Changing a nanobody against a Campylobacterota metal-dependent hydrolase

The target was a metal-dependent hydrolase from Campylobacterota, possibly just one domain of it: MKLQKDSPMLTIATHNKMFHADEVTAVALLKIFLEEAIEVKRVDHQTEDFSAYDLVLDIGKKYDGIKYFDHHQNKGGKSSAGLIWDYLGVSSRYPRISKLIHLVDMNDTGVQKAGDFEYASLIKAFNTKTLLSNEQEIQFERAVEFAMTMINAMVINQEEVEKAKDIIKNSYYFQGNPKILELETFTPHWSSYINGRTQPNIKAVVWEDVEEHTWKVKLPPKVPGSFELSTKPLVQDPSMVFVHTSGHFAVARDEAQMASFLSKCIH

The starting nanobody, numbered sequentially along its chain, was: QVQLQESGGGLVQPGGSLRLSCAASGFLSDFPVLRWYRQAPGEEREFVAFIVSRSGRTNYADSVKGRFTISRDNGKNTLYLQMNSLKPEDTAVYFCVASISKYDKSWGQGTQVTVSS

Here is the predicted structure of the unmutated complex.
């Protein structure tokens, strides 16, 4: 729900013709995190007077962290999207978005070009054959909307990750076993808090699926910085409702079967 | 979750001034945008001002431009709204808001400002 009644229009200049993930993503980030009415003018940087704009992205050969966000005057480092991400100051809260922006930086600076189905290539595909046309401007807006949709999904996902923290602190040992955590309420984000780095003594996580009337178990993932040795896969037991071939996930018909199964798998 | 607490409201005559403060339990610098909103009785909440945390860039509603100044003190971790040349139509409950995005906002409890003869 929009709570703004009198917010002024923020005016942004960026270059015309071909657009890329750099400026498209910079605009999307500003629209998401500043929540302002934004007008983007795509201009010829050789003839445009930038004094009339609030922000100038990816043109003008200047960076001041306030109005000008160009990177073309410096070799390597960040794209204009990367400079805007720094400007917004929330990179540590959104590691998935930060990773996306890093990939945009690498593609834009030539360090690592995006593959055919990667984000920067998808953004580039919005360009039309007639680069100075109304159709090109419509496609720029569509590319910004595409970027915003994906980034908003990442924002929402991170909110759910943060909410999972409270759910996880309600976990307890399964039948008293300190190597097995039982989740009182399932969250798909439990592994953000229970993994080989943060909880190296936890070998399995279990929960009741109240809708299916089954019990499920999954092995915590090994992530960078994990202190434990590799966890042994769960035994391939055909009497279980299901054991994934990887041995990292299994389903029991009830708690008793899960307890019996785990006594064979977790020492 | 940051907790926000406004202070500095009160009764003031037309033409007077007040300075609102908003203290936070966490770092205000962790939020890209800090805002003031207000709500008069029976009306929707309306935007008053914002400040971008990293740049200090400010914007104001047309109704308060030239009279109100949003600012912040990083050392004191406090957001301010200096309100000058107050008018009866400025009477409202004023809220500070720390925003990460439209999905992640923290609101204060509000402080009453009353402008009356």
């Amino acid at each position: 729900m929009k709570l703004q009644k009198d917010s002024p229009m923020l005016t942004i200049a960026t270059h015309n013709k071909m657009f890329h993930a750099d400026e498209v993503t910079a605009v999307a980030l500003l629209k998401i995190f500043l929540e302002e009415a934004i007008e983007v003018k795509r201009v010829d940087h050789q003839t445009e007077d930038f004094s009339a704009y609030d922000l100038v992205l990816d043109i003008g050969k200047k960076y001041d962290g306030i109005k000008y966000f160009d990177h073309h005057q410096n070799k390597g480092g960040k794209s204009s999207a990367g400079l805007i991400w720094d400007y917004l100051g929330v990179s540590s809260r959104y590691p998935r978005i930060s990773k996306l922006i890093h990939l945009v930086d690498m593609n834009d600076t030539g360090v690592q070009k995006a593959g055919d189905f990667e984000y920067a290539s998808l953004i580039k595909a919005f360009n039309t054959k007639t680069l100075l046309s109304n159709e090109q401007e419509i496609q720029f807006e569509r590319a910004v909307e595409f970027a915003m949709t994906m980034i908003n999904a990442m924002v929402i996902n991170q909110e759910e990750v943060e909410k999972a923290k409270d759910i996880i602190k309600n976990s307890y040992y399964f039948q008293g076993n300190p190597k097995i955590l039982e989740l009182e309420t399932f969250t798909p984000h439990w592994s953000s808090y229970i993994n080989g780095r943060t909880q190296p003594n936890i070998k399995a996580v279990v929960w009741e699926d109240v809708e299916e009337h089954t019990w499920k178990v999954k092995l915590p993932p090994k992530v960078p910085g994990s202190f434990e040795l590799s966890t042994k896969p769960l035994v391939q037991d055909p009497s279980m409702v299901f054991v994934h071939t990887s041995g990292h996930f299994a389903v029991a018909r009830d708690e008793a079967q899960m307890a019996s199964f785990l006594s064979k798998c977790i020492h | 979750q940051v907790q926000l607490q406004e202070s500095g409201g009160g009764l003031v005559q037309p033409g007077g001034s007040l300075r609102l403060s908003c203290a936070a339990s966490g770092f205000l610098s962790d939020f890209p945008v800090l805002r003031w909103y207000r709500q008069a009785p029976g009306e929707e909440r309306e935007f008053v001002a914002f400040i971008v945390s990293r740049s200090g860039r400010t914007n104001y509603a047309d109704s308060v431009k030239g009279r109100f100044t949003i600012s912040r003190d990083n050392g004191k971790n406090t957001l301010y709204l200096q309100m000058n040349s107050l008018k009866p139509e400025d009477t409202a409950v004023y809220f500070c808001v720390a925003s990460i995005s439209k999905y992640d906002k923290s609101w204060g409890q509000g402080t009453q400002v009353t402008v009356s003869s």

Every structure and binding outcome here was computed, with no experimental measurement behind it.

1. The first candidate made Lys105Arg in the nanobody's CDR3. The starting design, which served as the reference, had no reliable placement on the target, so the lysine had no known partners. With arginine introduced, the predicted complex was about as tight as before. The swap preserved the positive charge and left the placement unresolved, and it was not kept.

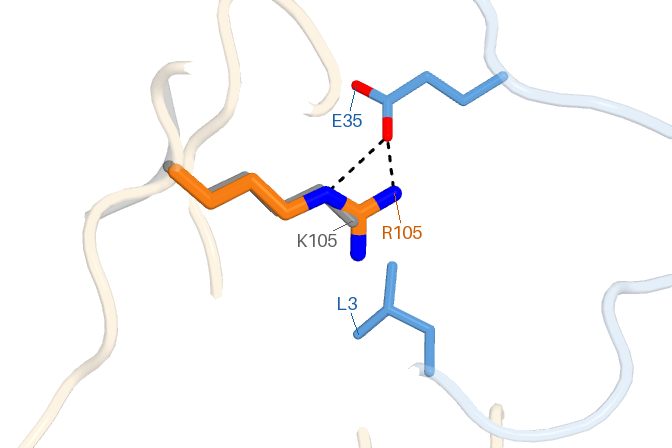
Lys105Arg near target Leu3 and Glu35, with the old side chain in gray, the new one in orange and target residues in blue. Only one of the repeated predictions is pictured each time, with dashes for its possible hydrogen bonds; the text goes by what most predictions agree on, which may be fewer bonds.

2. Asp104Gly removed an acidic CDR3 side chain whose contacts were likewise unknown. Carrying it, the modelled complex appeared about as stable as the reference. Losing the charge and freeing the backbone did not settle the binder onto the target, so the reference stood.

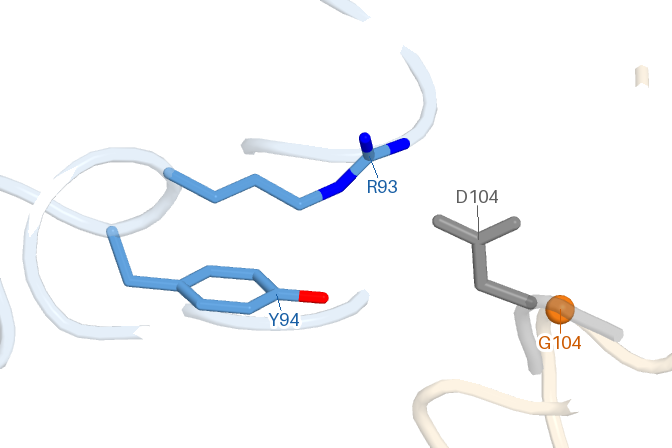
Asp104Gly with target Arg93 and Tyr94.

3. This candidate combined Arg35Tyr in CDR1 with Ser101Asp in CDR3, neither position having assignable contacts. The pair rendered the binder less potent in the prediction. It removed a positive charge and added a negative one, but with the binding mode still uncertain, no contact explained the decline and neither substitution could be singled out.

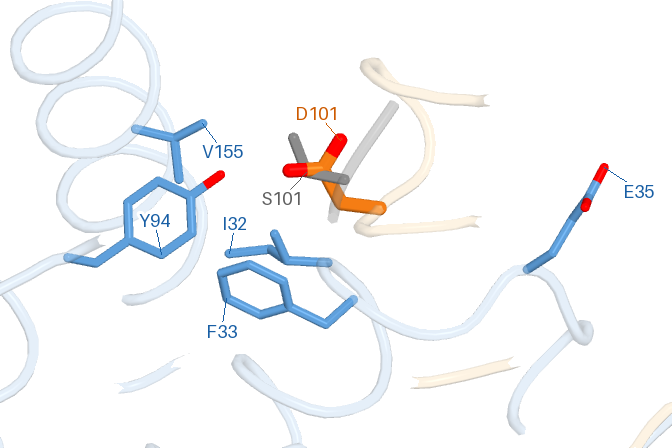
Ser101Asp with target Ile32, Phe33, Glu35, Tyr94 and Val155.

4. Ser55Ala in CDR2 came together with Lys105Arg, again at positions without established partners. The computed binding was roughly on par with the reference. This candidate also lacked a dependable placement, so it said little about what either position needed, and it was set aside.

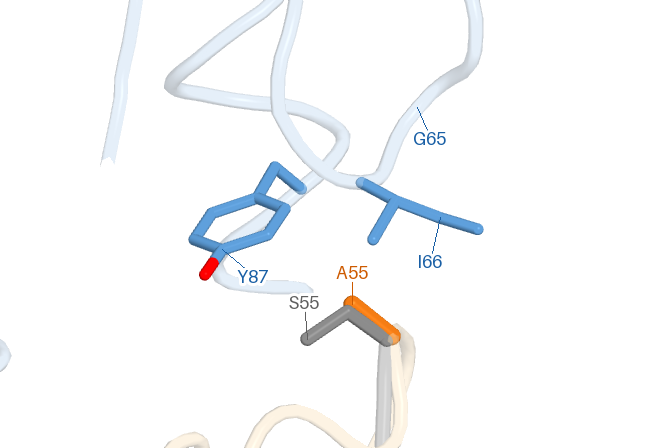
Ser55Ala with target Gly65, Ile66 and Tyr87.

5. Asn59Leu replaced a polar CDR2 residue, with no known contacts, by a hydrophobic one of similar size. In this variant, predicted recognition of the target improved. The binder now had a credible placement, with Leu59 resting against the target's Pro8, Leu10 and Glu36. Proline and leucine offer a nonpolar surface, which probably suited the new side chain better than an amide. This became the reference.

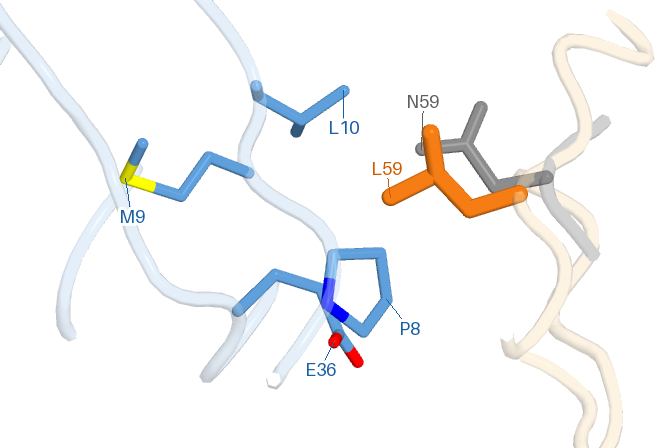
Asn59Leu with target Pro8, Met9, Leu10 and Glu36.

6. Ile100Val and Tyr103Lys changed two CDR3 residues. Ile100 had lain against target Arg93 and Tyr94, and Tyr103 against Val155 and Ile156 on a helix. Incorporating both was predicted to reduce affinity. The placement became uncertain again. Shortening the isoleucine may have loosened its fit, and a charged lysine seemed a poor match for two hydrophobic neighbors, though their separate effects were unknown. The reference was unchanged.

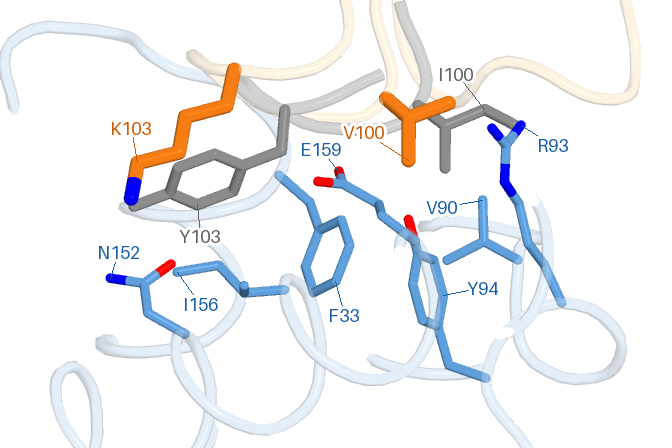
Ile100Val and Tyr103Lys with target Phe33, Val90, Arg93, Tyr94, Asn152, Ile156 and Glu159.

7. Arg57Phe altered a CDR2 residue that lay against target Asp54, forming a salt bridge with it and a hydrogen bond to its backbone. With phenylalanine introduced, the predicted complex was much tighter. The ring stayed against Asp54 and also reached target Leu10, while the binder's Pro32 gained contact with target Leu88. Covering nonpolar surface was apparently worth more than the polar bonds, perhaps because exposed charges already interact well with water. The new reference carried Phe57 and Leu59.

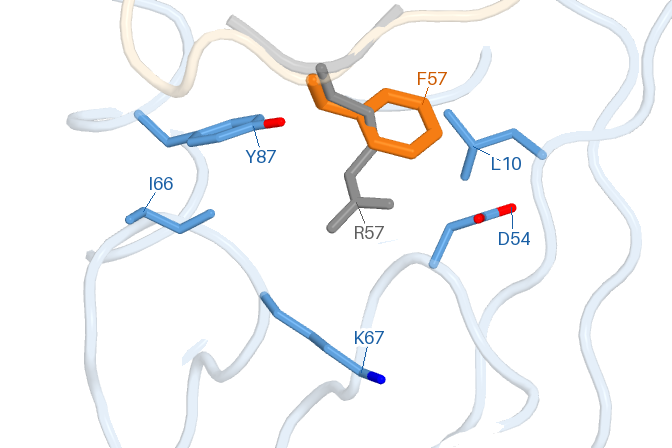
Arg57Phe with target Leu10, Asp54, Ile66, Lys67 and Tyr87.

8. Phe57Tyr added a hydroxyl to the ring that sat against target Leu10 and Asp54. Carrying it, the modelled complex appeared less stable than the reference. Tyrosine kept both contacts and added a hydrogen bond to Asp54, but the binder's Leu59 lost touch with target Glu36. As with arginine, a polar bond to Asp54 did not seem to pay its way, and accommodating the hydroxyl may have disturbed nearby packing. Phe57 stayed.

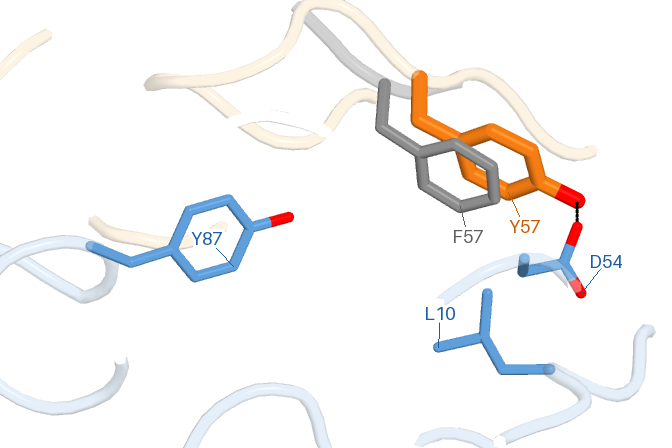
Phe57Tyr with target Leu10, Asp54 and Tyr87.

9. Leu59Ala and Ser101Gly trimmed side chains in CDR2 and CDR3. In the reference, Leu59 contacted target Pro8 and Glu36, while Ser101 only brushed Phe33, Glu35, Tyr94, Val155 and Glu159. Together the substitutions rendered the binder far less potent in the prediction. Ala59 merely grazed target Pro8 and Leu10, and Gly101 grazed Ile32 and Glu35. The binder's Ile100 gained target Phe33, but its Pro32, Ser55 and Phe57 parted from target Leu88, Ile66 and Asp54, respectively. Lost bulk at 59 was a plausible cause, given the earlier gain from leucine, although a more flexible CDR3 could also have contributed. Neither change was kept.

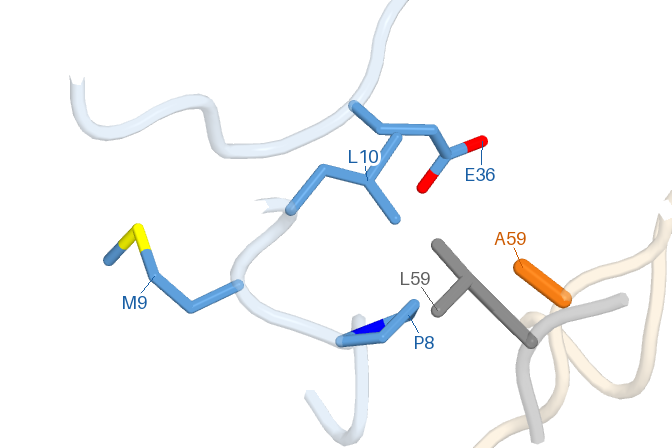
Leu59Ala with target Pro8, Met9, Leu10 and Glu36.

10. Phe50Lys put a positive charge in place of a CDR2 ring that rested on target Glu36. The computed binding was far looser than that of the reference. Although lysine might have paired with the glutamate, the binder no longer had a reliable placement at all. The ring's broad surface probably mattered more than an opposite charge, and Phe50 was retained.

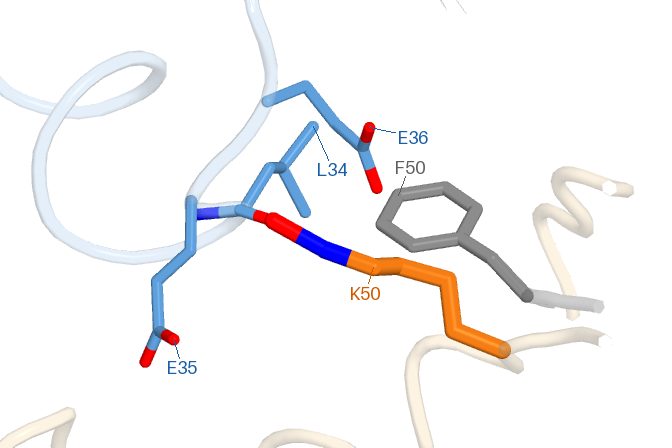
Phe50Lys with target Leu34, Glu35 and Glu36.

11. Phe50Val exchanged the same ring, still against target Glu36, for a small hydrophobic side chain. In this variant, predicted recognition was much poorer than in the reference. Valine hardly reached Glu36, and a new contact between the binder's Lys102 and target Glu35 did not compensate. Taken with the lysine result, this suggested that position 50 needed size and shape as well as nonpolar character. Phe50 again remained.

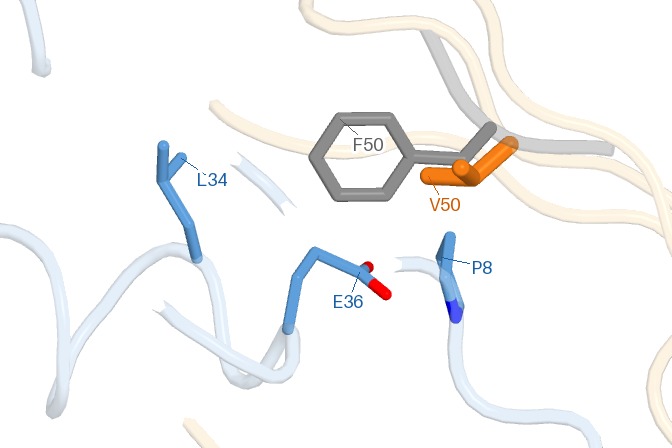
Phe50Val with target Pro8, Leu34 and Glu36.

12. Ser55Thr added a methyl group to a CDR2 residue nestled against target Ile66 and Tyr87. Incorporating it was predicted to reduce affinity sharply. Threonine held on to Tyr87 but lost Ile66, so the site may have been too cramped for a branched side chain. That reading fitted the earlier tolerance of alanine, though that came in a double substitution with no settled placement. Serine was kept.

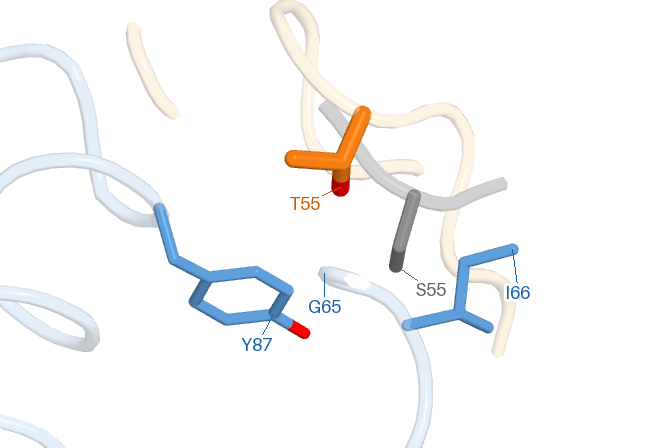
Ser55Thr with target Gly65, Ile66 and Tyr87.

13. This candidate paired Phe57Leu with Asp104Ser. Phe57 had contacted target Leu10 and Asp54, while Asp104 formed a salt bridge with target Arg93 but also pressed against the like-charged Glu159. With both introduced, the predicted complex was tighter. Leu57 kept the ring's partners and added target Leu55, which, like Leu10, lies in a strand. Ser104 only skimmed Arg93 and Glu159. The binder's Phe50, Ser101 and Lys102 also gained contacts with target Leu10, Phe33 and Glu35, respectively. A closer hydrophobic fit, relief of charge repulsion, or both could have explained the gain. The pair was carried forward into the new reference.

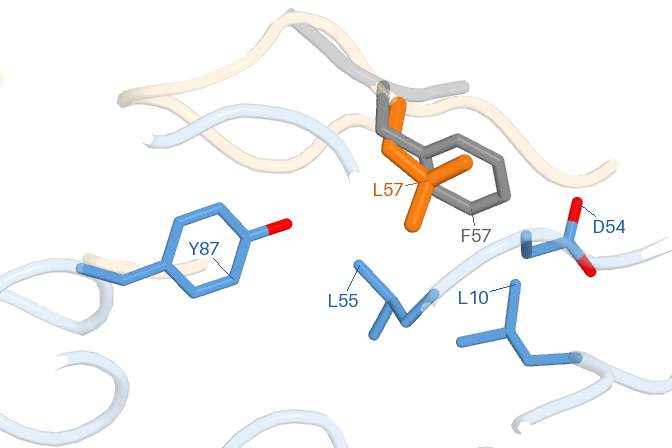
Phe57Leu with target Leu10, Asp54, Leu55 and Tyr87.

14. Lys105Arg returned in a design where the lysine formed a salt bridge with target Glu35. Carrying it, the modelled complex appeared about as stable as the reference. Arginine preserved the bridge, while the binder's framework residue Phe47 gained target Glu36 and its Phe50 lost target Leu34. Either positive side chain seemed to serve, and lysine stayed.

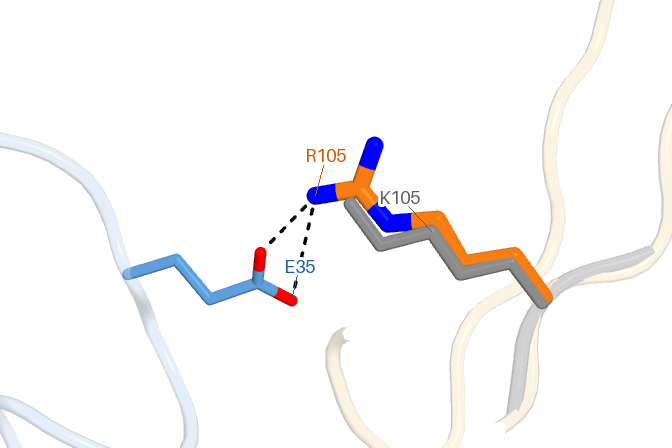
Lys105Arg with target Glu35.

15. Ile100Pro and Lys105His changed the CDR3 residues that had, respectively, contacted target Arg93 and Tyr94 and formed the salt bridge with Glu35. The pair rendered the binder less potent in the prediction. Pro100 retained only Arg93, and His105, probably mostly uncharged, just grazed target Met1 and Glu35. The binder's Pro32, Tyr37 and Ser104 picked up target Phe33, Leu3 and Glu159, but its Phe50 and Leu57 lost target Leu10 and Leu55. The missing bridge, reduced packing or proline's backbone constraint could each have been responsible, and neither substitution was kept.

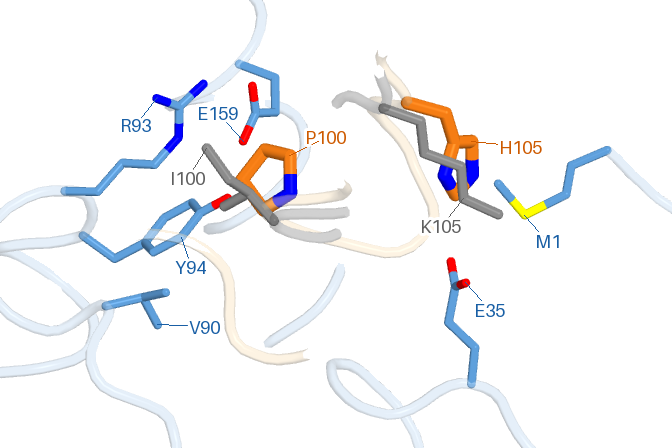
Ile100Pro and Lys105His with target Met1, Glu35, Val90, Arg93, Tyr94 and Glu159.

The best design overall was candidate 13, which differed from the start by Arg57Leu, Asn59Leu and Asp104Ser. It had a confidently modelled interface and far better predicted binding than the starting nanobody.

Its sequence was: QVQLQESGGGLVQPGGSLRLSCAASGFLSDFPVLRWYRQAPGEEREFVAFIVSRSGLTLYADSVKGRFTISRDNGKNTLYLQMNSLKPEDTAVYFCVASISKYSKSWGQGTQVTVSS

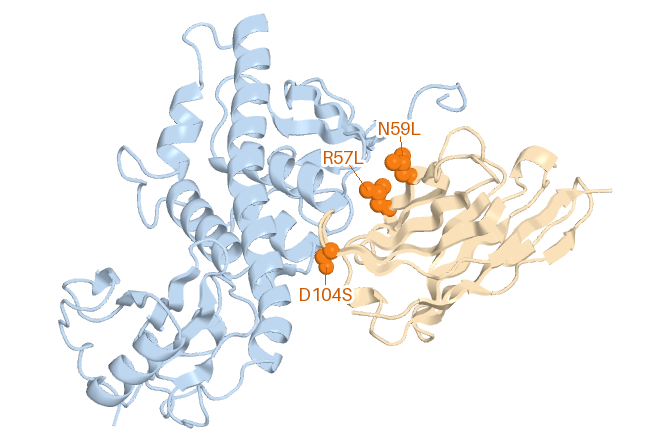
The whole final complex, with the target in pale blue, the binder in pale orange and the side chains that differ from the start as orange spheres.

For this target, the predictions favored a hydrophobic CDR2 face around target Leu10. That meant a large ring at binder position 50, also reaching Leu34 and Glu36, leucine at 59 beside Pro8, and leucine or phenylalanine at 57 beside Asp54. Position 55 appeared to need a small residue, with serine fitting against target Ile66 and hydrogen bonding to Tyr87.

In CDR3, the favored design kept Ile100 against target Arg93 and Tyr94, and Tyr103 against Val155, Ile156 and Glu159, with a neutral serine at 104. Positive side chains met the target's acidic loop: lysine or arginine at 105 paired with Glu35, and CDR1's Arg35 with both Glu35 and Glu36. Apart from the lysine-to-arginine swap, the evidence for these choices came from paired substitutions or designs without a settled placement, so it was less firm.

The predictions argued against a small or charged residue at binder position 50, branching at 55, and trimming 59 and 101 together. They also disfavored arginine or tyrosine at 57, where nonpolar side chains did better despite making no polar bond to target Asp54.